# Designing a minibinder for a DNA polymerase V subunit

The target is the autoproteolytic subunit of translesion error-prone DNA polymerase V, from a PVC group bacterium. All structures and all effects on binding described here are computed, not measured.

Target sequence: MAGGKEFERFGHKPQKKHVVLAAGSVQAGFPSPAQDYLESPLNLNDLLIPRPAATFFIRAAGDSMLEAGICDGDILVVDRSLDGKDGNVVIAVVNNEFTVKILSKTKSVVKLKPANPKYKPIELHGDEECRLWGVVTAVIHCLPH

Starting binder: GPATREELEAIIDELYEDEPEEGKAELKEALLELAEKSPVVAEVLQRNFQRMKEAKEKGGSDLPPFPPAAAFALANQ

Predicted starting complex, target first:
């Protein structure tokens, strides 16, 4: 095929590991047979970090995003190659300060909404003082062990 | 060859130097543990480190290349 491989691959690609995806859910308080969940190989790297060159790990601080499932101390997986869509959790720069919020976009109004009723949305009017830094695509909440 | 644990620790220390001391050790340990188990996580950290070094050599943009954790805590400001 002509020309479709113009992008030079990064150096040596190590073989990726696979993890078996559980195909169902686990109910709290009830045992579930593990056999019922084994369907197909899953490469968590491909699922969670499809673009490593555009990916950053950022710690969440505070509680403004609790209702989005983001707790203080969580690790945010952030992809800077994405443009951001209505409903995405984003990292934005507003008046030279970084923030983590839900992007709300309509035809003429952009808002940055917290996921916690204790906090107020930040309303934007298309001013140059707001920049999308990246889109949060996953949250890693590390449990003690 | 793959980065050693000591190399990953140094990378993480530099990448998150501006983090508040509260919680920094937990962040570092979580990232180190993830990077030891996942080559892709290690790759992300190494690439971020390389980008941080390149940004310093070229002179920065108006925005930092890597936001500090405090920027995410609107409730604490």
């Amino acid at each position: 095929m002509a020309g479709g491989k113009e992008f030079e691959r990064f150096g040596h690609k190590p073989q990726k590991k696979h993890v078996v995806l559980a195909a169902g859910s686990v109910q709290a308080g009830f045992p579930s047979p593990a056999q019922d969940y084994l369907e197909s190989p899953l490469n968590l790297n491909d699922l969670l970090i499809p673009r490593p060159a555009a990916t950053f790990f950022i710690r969440a601080a505070g509680d403004s995003m609790l209702e989005a499932g983001i707790c203080d101390g969580d690790i945010l997986v952030v992809d800077r190659s994405l443009d951001g869509k209505d409903g995405n959790v984003v990292i934005a720069v507003v008046n030279n300060e970084f923030t983590v919020k839900i992007l709300s976009k309509t035809k003429s109004v952009v808002k940055l909404k917290p996921a916690n009723p204790k906090y107020k949305p930040i309303e934007l009017h298309g001013d140059e003082e707001c920049r999308l830094w990246g889109v949060v695509t996953a949250v890693i909440h590390c449990l003690p062990h | 060859g793959p980065a050693t644990r000591e190399e990953l620790e140094a990378i993480i220390d530099e990448l998150y130097e501006d983090e508040p001391e509260e919680g920094k050790a937990e962040l570092k340990e979580a990232l180190l543990e993830l990077a030891e188990k996942s080559p892709v996580v290690a790759e992300v950290l190494q690439r971020n480190f390389q980008r941080m070094k390149e940004a310093k050599e070229k002179g920065g943009s108006d925005l930092p290349p890597f936001p500090p954790a405090a920027a995410f805590a609107l409730a604490n400001q």

The 77-residue binder has three helices and a tail containing a short strand. Helix 3 lies along target P52 to F57, while helices 1 and 2 reach target F57, R59 and I75. The tail rests against a hydrophobic patch around target I58, F98 and W133.

Each candidate is built from, and compared with, the best design so far, called the parent. Residues belong to the binder unless marked as the target's.

Candidate 1 is R47A/R51W/A73L. R47 packs against target A53, R51 hydrogen-bonds to that residue's backbone, and A73 has no steady contact. Predicted affinity decreases, and no reliable pose emerges. Losing both arginines may loosen helix 3, though the three mutations cannot be separated.

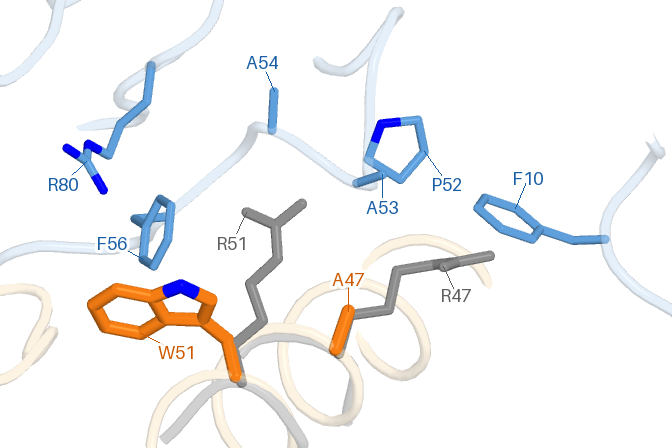
R51W and R47A overlaid on the parent's pose near target P52, A53 and F56, with old side chains gray, new ones orange and target residues blue. In every panel, a dashed line is a polar contact in that particular model; the text follows the consensus of the predictions, so the two can differ.

Candidate 2 is G23E/R47L. The G23 backbone hydrogen-bonds to target R59, and R47 leans on target A53. The pair comes out behind in the prediction. Its placement is uncertain, so the contacts offer no explanation.

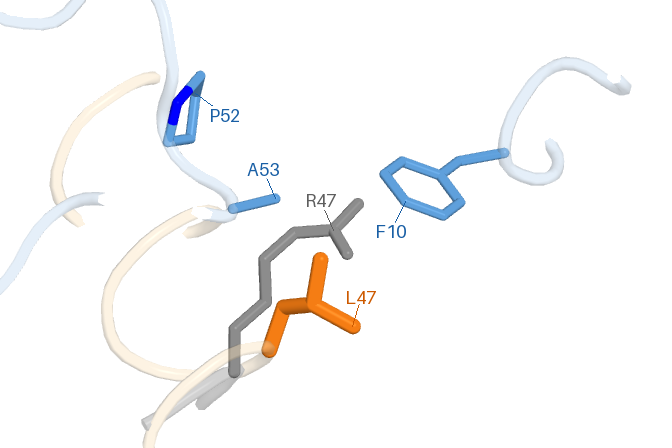
R47L overlaid on the parent's pose beside target P52 and A53.

Candidate 3 is R51E/P67A/A71H. R51 bonds to the target A53 backbone, P67 sits against target I58, F98 and W133, and A71 touches target F98. The set is predicted to weaken binding and has no dependable pose. Glutamate cannot replace arginine as a hydrogen-bond donor, and alanine lacks proline's rigidity; either could contribute.

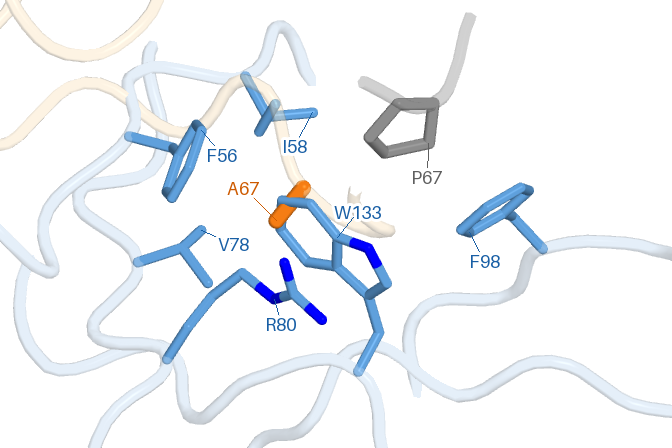
P67A overlaid on the parent's pose near target I58, F98 and W133.

Candidate 4 is L45Y/F66A. L45 meets target F57, and F66 meets target F56 and I58. This is predicted to be damaging, with the binder's position unresolved. Tyrosine may crowd one hydrophobic contact while alanine empties the other.

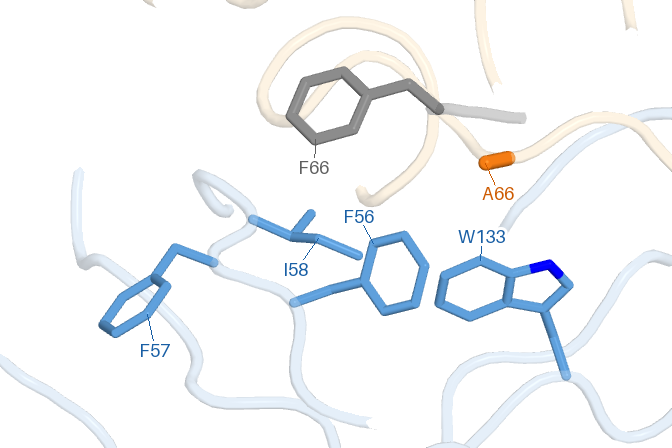
F66A with target F56, F57 and I58.

Candidate 5 is L27F/K37W, both in helix 2. L27 packs against target R59 and I75, while K37 has no lasting contact. Predicted affinity increases greatly, and this becomes the parent. F27 also reaches target I58, and W37 grazes target P14 and K17. New hydrogen bonds join the P20 backbone to target R59, and R47 to the target P52 backbone. The larger ring at 27 plausibly fills its site better, but either mutation could be responsible.

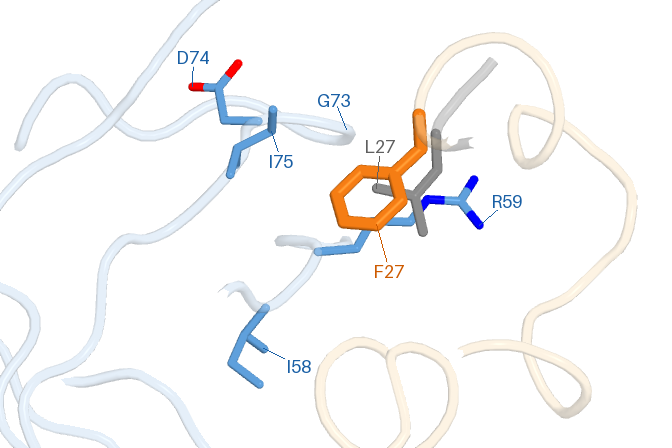
L27F beside target I58, R59 and I75.

Candidate 6 is Y16L/R47E. Y16 hydrogen-bonds to the target F57 backbone, and R47 bonds to the target P52 backbone while touching target A53. The candidate falls far behind in the prediction, without a trustworthy pose. Leucine lacks the tyrosine hydroxyl, and glutamate's charge probably suits this nonpolar spot poorly.

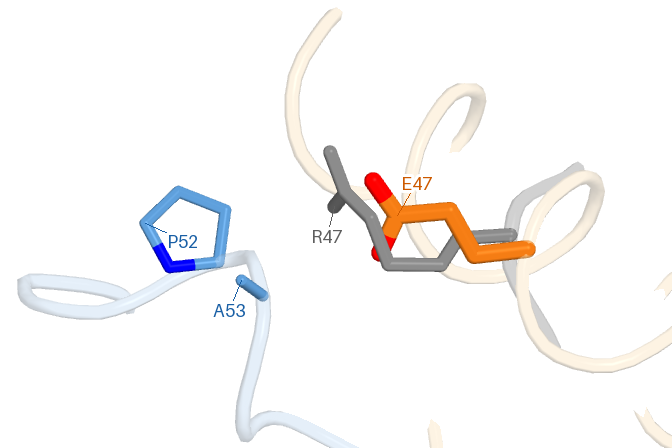
R47E overlaid on the parent's pose beside target P52 and A53.

Candidate 7 is V40A. V40 nestles among target N45, I49 and P52. The mutation is predicted to be very damaging, and no clear pose remains. Alanine is probably too small to fill this hollow.

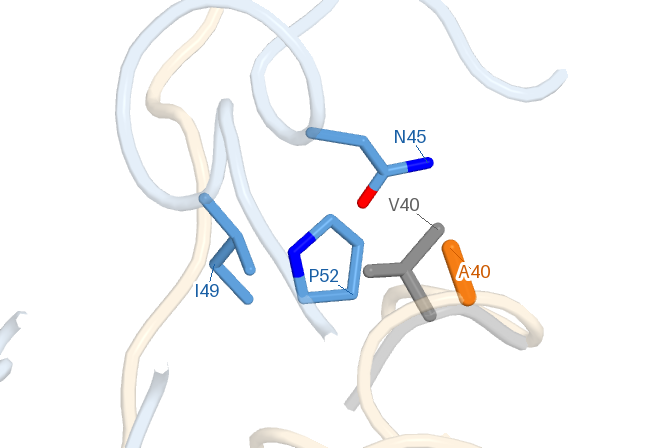
V40A overlaid on the parent's pose among target N45, I49 and P52.

Candidate 8 is V41R/R51E/F66I. V41 touches target F57, R51 bonds to the target A53 backbone, and F66 lies against target F56 and I58. Predicted affinity decreases sharply, leaving the pose in doubt. Forcing a long, charged arginine against a phenyl ring is one plausible cause among three.

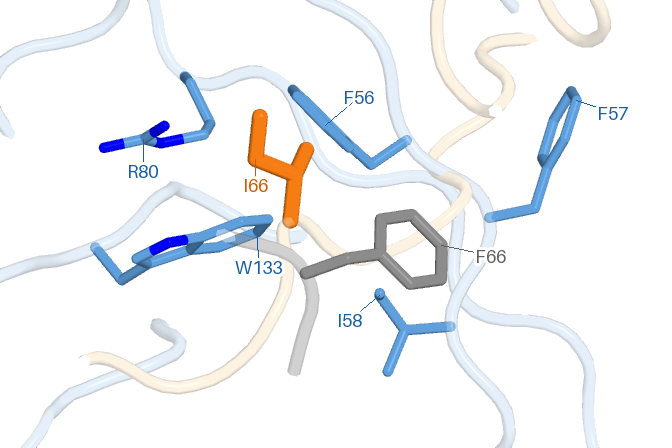
F66I overlaid on the parent's pose near target F56, F57 and I58.

Candidate 9 is W37Q. W37 only brushes target P14 and K17. The swap is predicted to weaken binding greatly, and the binder cannot be placed reliably. Such light contacts hardly explain the loss, but it suggests that tryptophan contributed to candidate 5's gain.

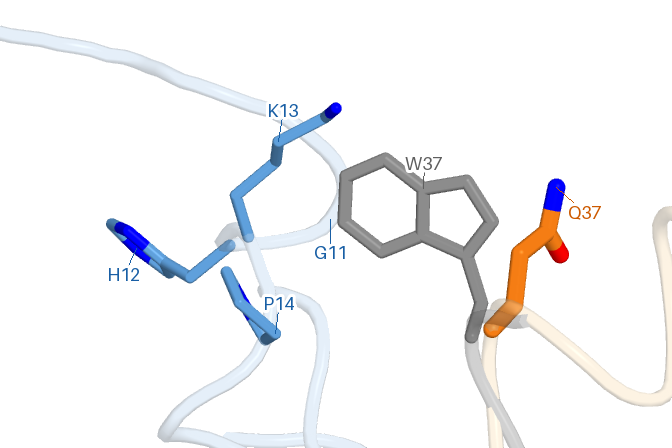
W37Q overlaid on the parent's pose near target K13 and P14.

Candidate 10 is A71R. A71, in the tail strand, packs against target F98. Predicted affinity decreases steeply, with no settled pose. The strand likely lies too close to the target to accommodate arginine.

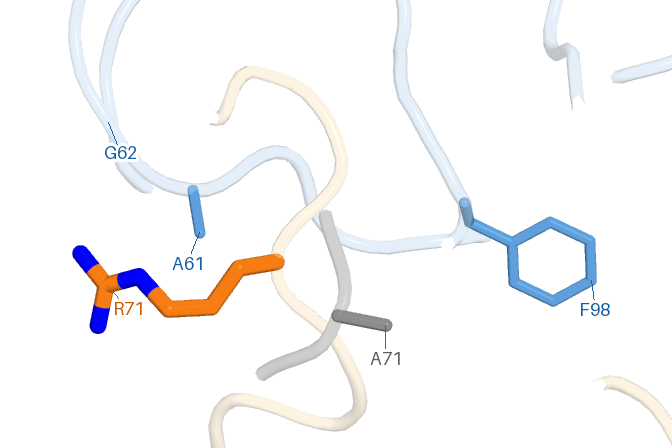
A71R with target A61, G62 and F98.

Candidate 11 is L34V/E36L. L34 lightly touches target I75 and I140, and E36 has no steady partner. The pair is predicted to be very damaging. The binder shifts, V34 lands on target F98 and W133, and L36 still finds no partner. N48 loses its hydrogen bond to the target T55 backbone, suggesting that the move unseats helix 3.

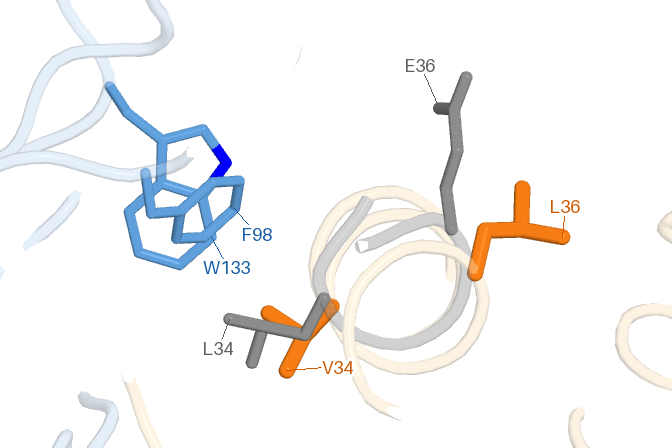
L34V and E36L near target F98 and W133, with the old binder overlaid on the new pose.

Candidate 12 is R47L. R47 bonds to the target P52 backbone and rests on target A53. The mutation is predicted to be advantageous and is carried forward. L47 packs against both residues, so nonpolar contact apparently outweighs the lost hydrogen bond. It was also part of candidate 2, where G23E or the earlier parent may have masked its value.

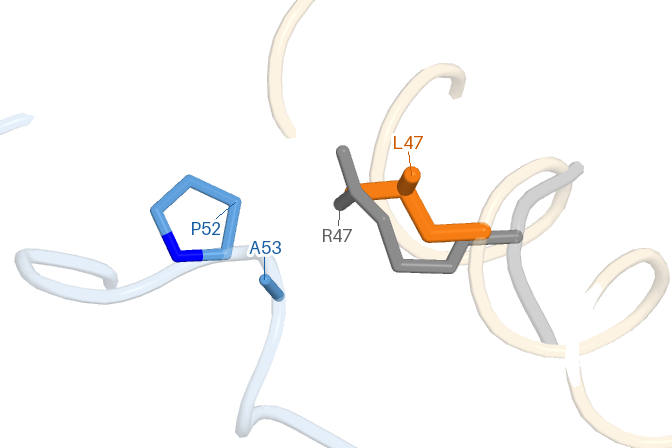
R47L beside target P52 and A53.

Candidate 13 is E36D/E43Q/F72K. E36 has no regular contact, E43 touches target P52, and F72 now lies against target R59 and A60. The trio comes out far behind in the prediction. Lacking a credible pose, it does not reveal which mutation is responsible.

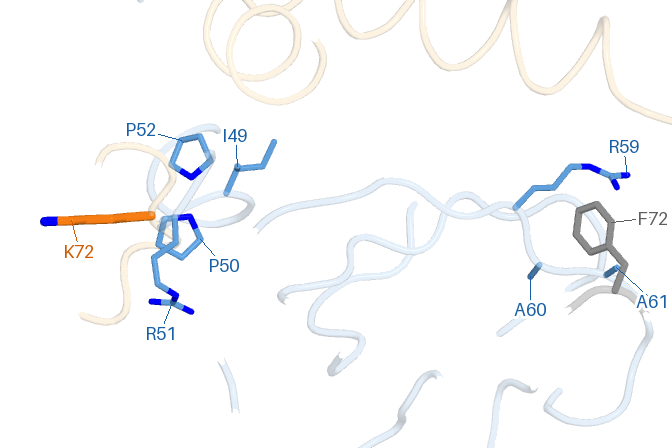
F72K overlaid on the parent's pose near target R59, A60 and A61.

Candidate 14 is E36D/S38I. E36 makes no steady contact, while S38 hydrogen-bonds to target N45. Predicted affinity decreases greatly, and the pose is uncertain. Isoleucine cannot make serine's side-chain bond, but E36D, shared with candidate 13, is also a suspect.

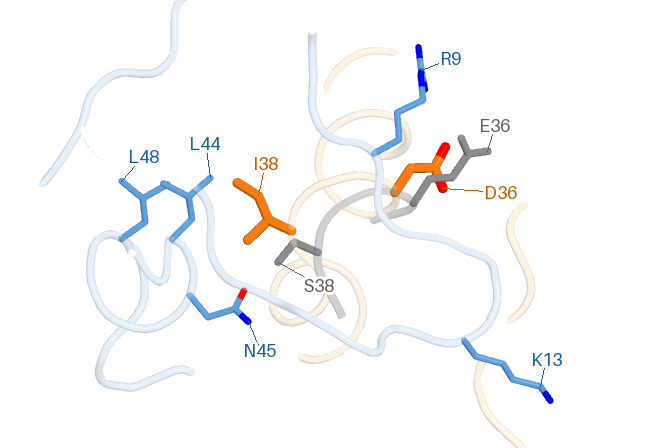
S38I and E36D with target L44, N45 and L48.

Candidate 15 is L63E/A70I/Q77Y. L63 packs against target F98 and W133, and the other two lack steady contacts. The combination is predicted to weaken binding severely. In a different pose, E63 loses steady contact, I70 meets target F57, and Y77 skims a patch including target A61, T99 and K101. Putting a charge against two aromatic rings may have dislodged the tail.

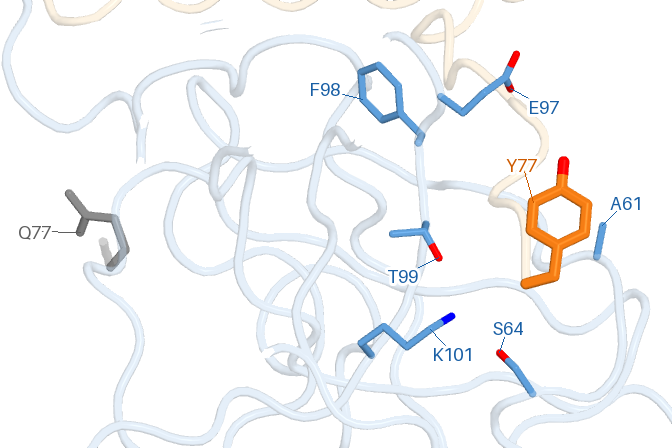
Q77Y near target A61, T99 and K101, with the old binder overlaid on the new pose.

Candidate 16 is E19L/G23E/F72K. E19 and G23 now just graze target R59, and F72 packs against target R59 and A60. The set is predicted to strengthen binding and becomes the parent. The pose shifts: L19 and E23 both pack against target R59, and E23 forms a salt bridge with it. The K72 backbone hydrogen-bonds to target F98 and T99. A firmer hold on the arginine and better strand pairing could both help, though no mutation is isolated. G23E and F72K each appeared in a losing candidate, so their company evidently matters.

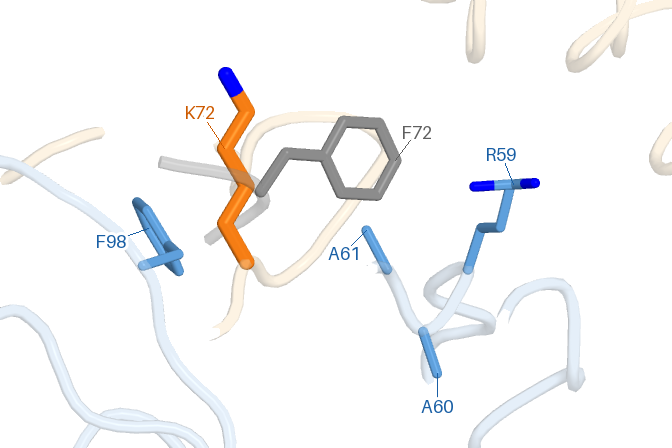
F72K with target R59, A60, A61 and F98.

Candidate 17 is E33R/L34S/L45M. E33 hydrogen-bonds to target H145, L34 touches target I140, and L45 touches target F57. Predicted affinity decreases markedly, and no convincing pose is found. Reversing a charge and shrinking a hydrophobic side chain may together release helix 2.

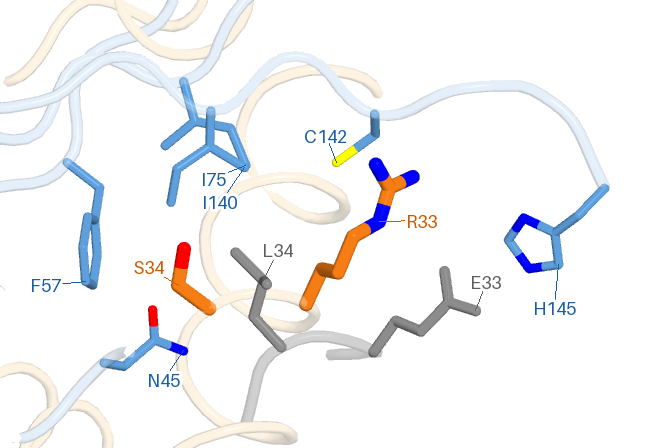
E33R and L34S overlaid on the parent's pose near target I140 and H145.

Candidate 18 is E36D. E36 still has no steady target contact. The mutation is predicted to be very damaging, with no reliable placement. Contacts do not explain this, although aspartate favors helices less than glutamate and might disturb helix 2. It could also account for candidates 13 and 14.

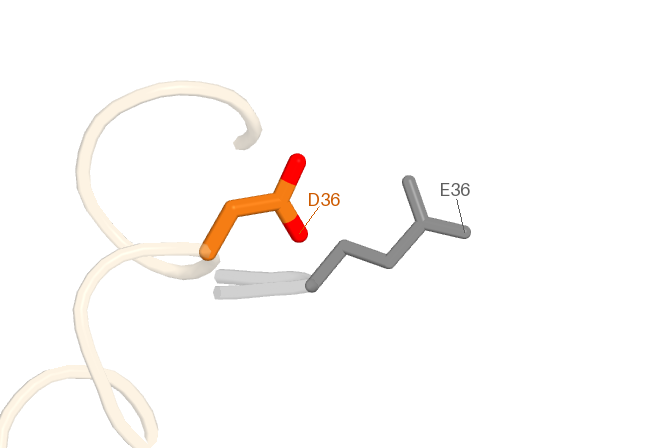
E36D overlaid on the parent's pose, with no target residue close enough to draw.

Candidate 19 is E36D/V40A/E43Q. E36 has no partner, V40 sits among target N45, I49 and P52, and E43 touches target P52. It comes out far behind in the prediction, with an unresolved pose. E36D and V40A each lost on their own, so this says little about E43Q.

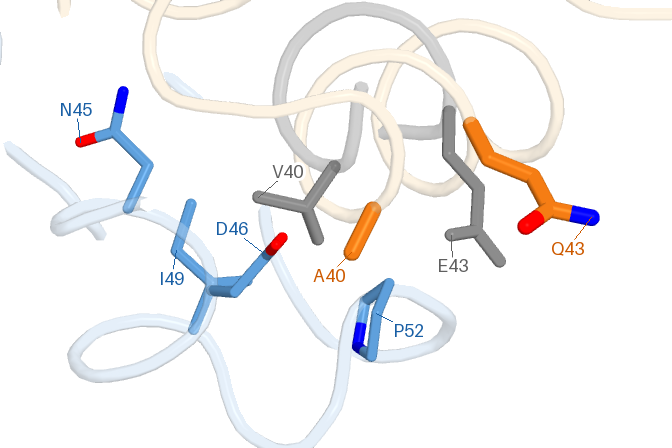
V40A and E43Q overlaid on the parent's pose near target N45, I49 and P52.

The best design overall is candidate 16, carrying E19L/G23E/L27F/K37W/R47L/F72K. It has a confidently modelled interface and comes out far ahead of the start in the prediction.

Final binder: GPATREELEAIIDELYEDLPEEEKAEFKEALLELAEWSPVVAEVLQLNFQRMKEAKEKGGSDLPPFPPAAAKALANQ

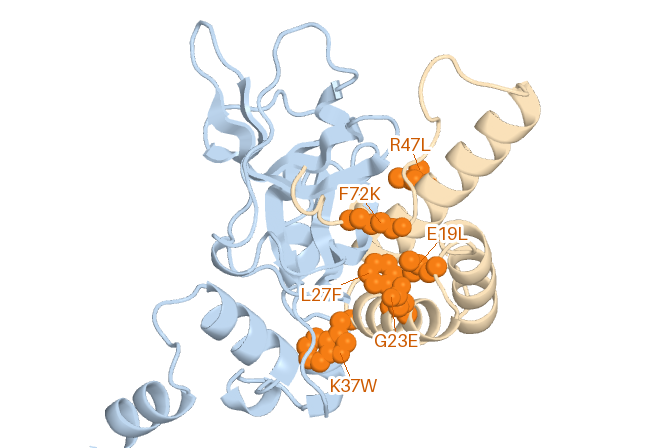
The final complex, with the target pale blue, the binder pale orange and side chains that differ from the start as orange spheres.

For this target, the predictions favor hydrophobic cover over target F57, supplied by F27, L31, V41, V44 and L45. They also favor valine over alanine at 40, and leucine over arginine at 47, beside target P52. Y16, N48 and R51 add hydrogen bonds to the target backbone, while the nonpolar L19 and acidic E23 hold target R59.

In the tail, the favored arrangement pairs the backbone of residues 69 to 73 with target R59, A61 and F98, with a small side chain at 71 and prolines against target F98 and W133. The predictions argue against A71R and, less directly, against charges at 41 or 63. They also favor keeping E36 and W37, where single substitutions are very costly despite little or no contact with the target.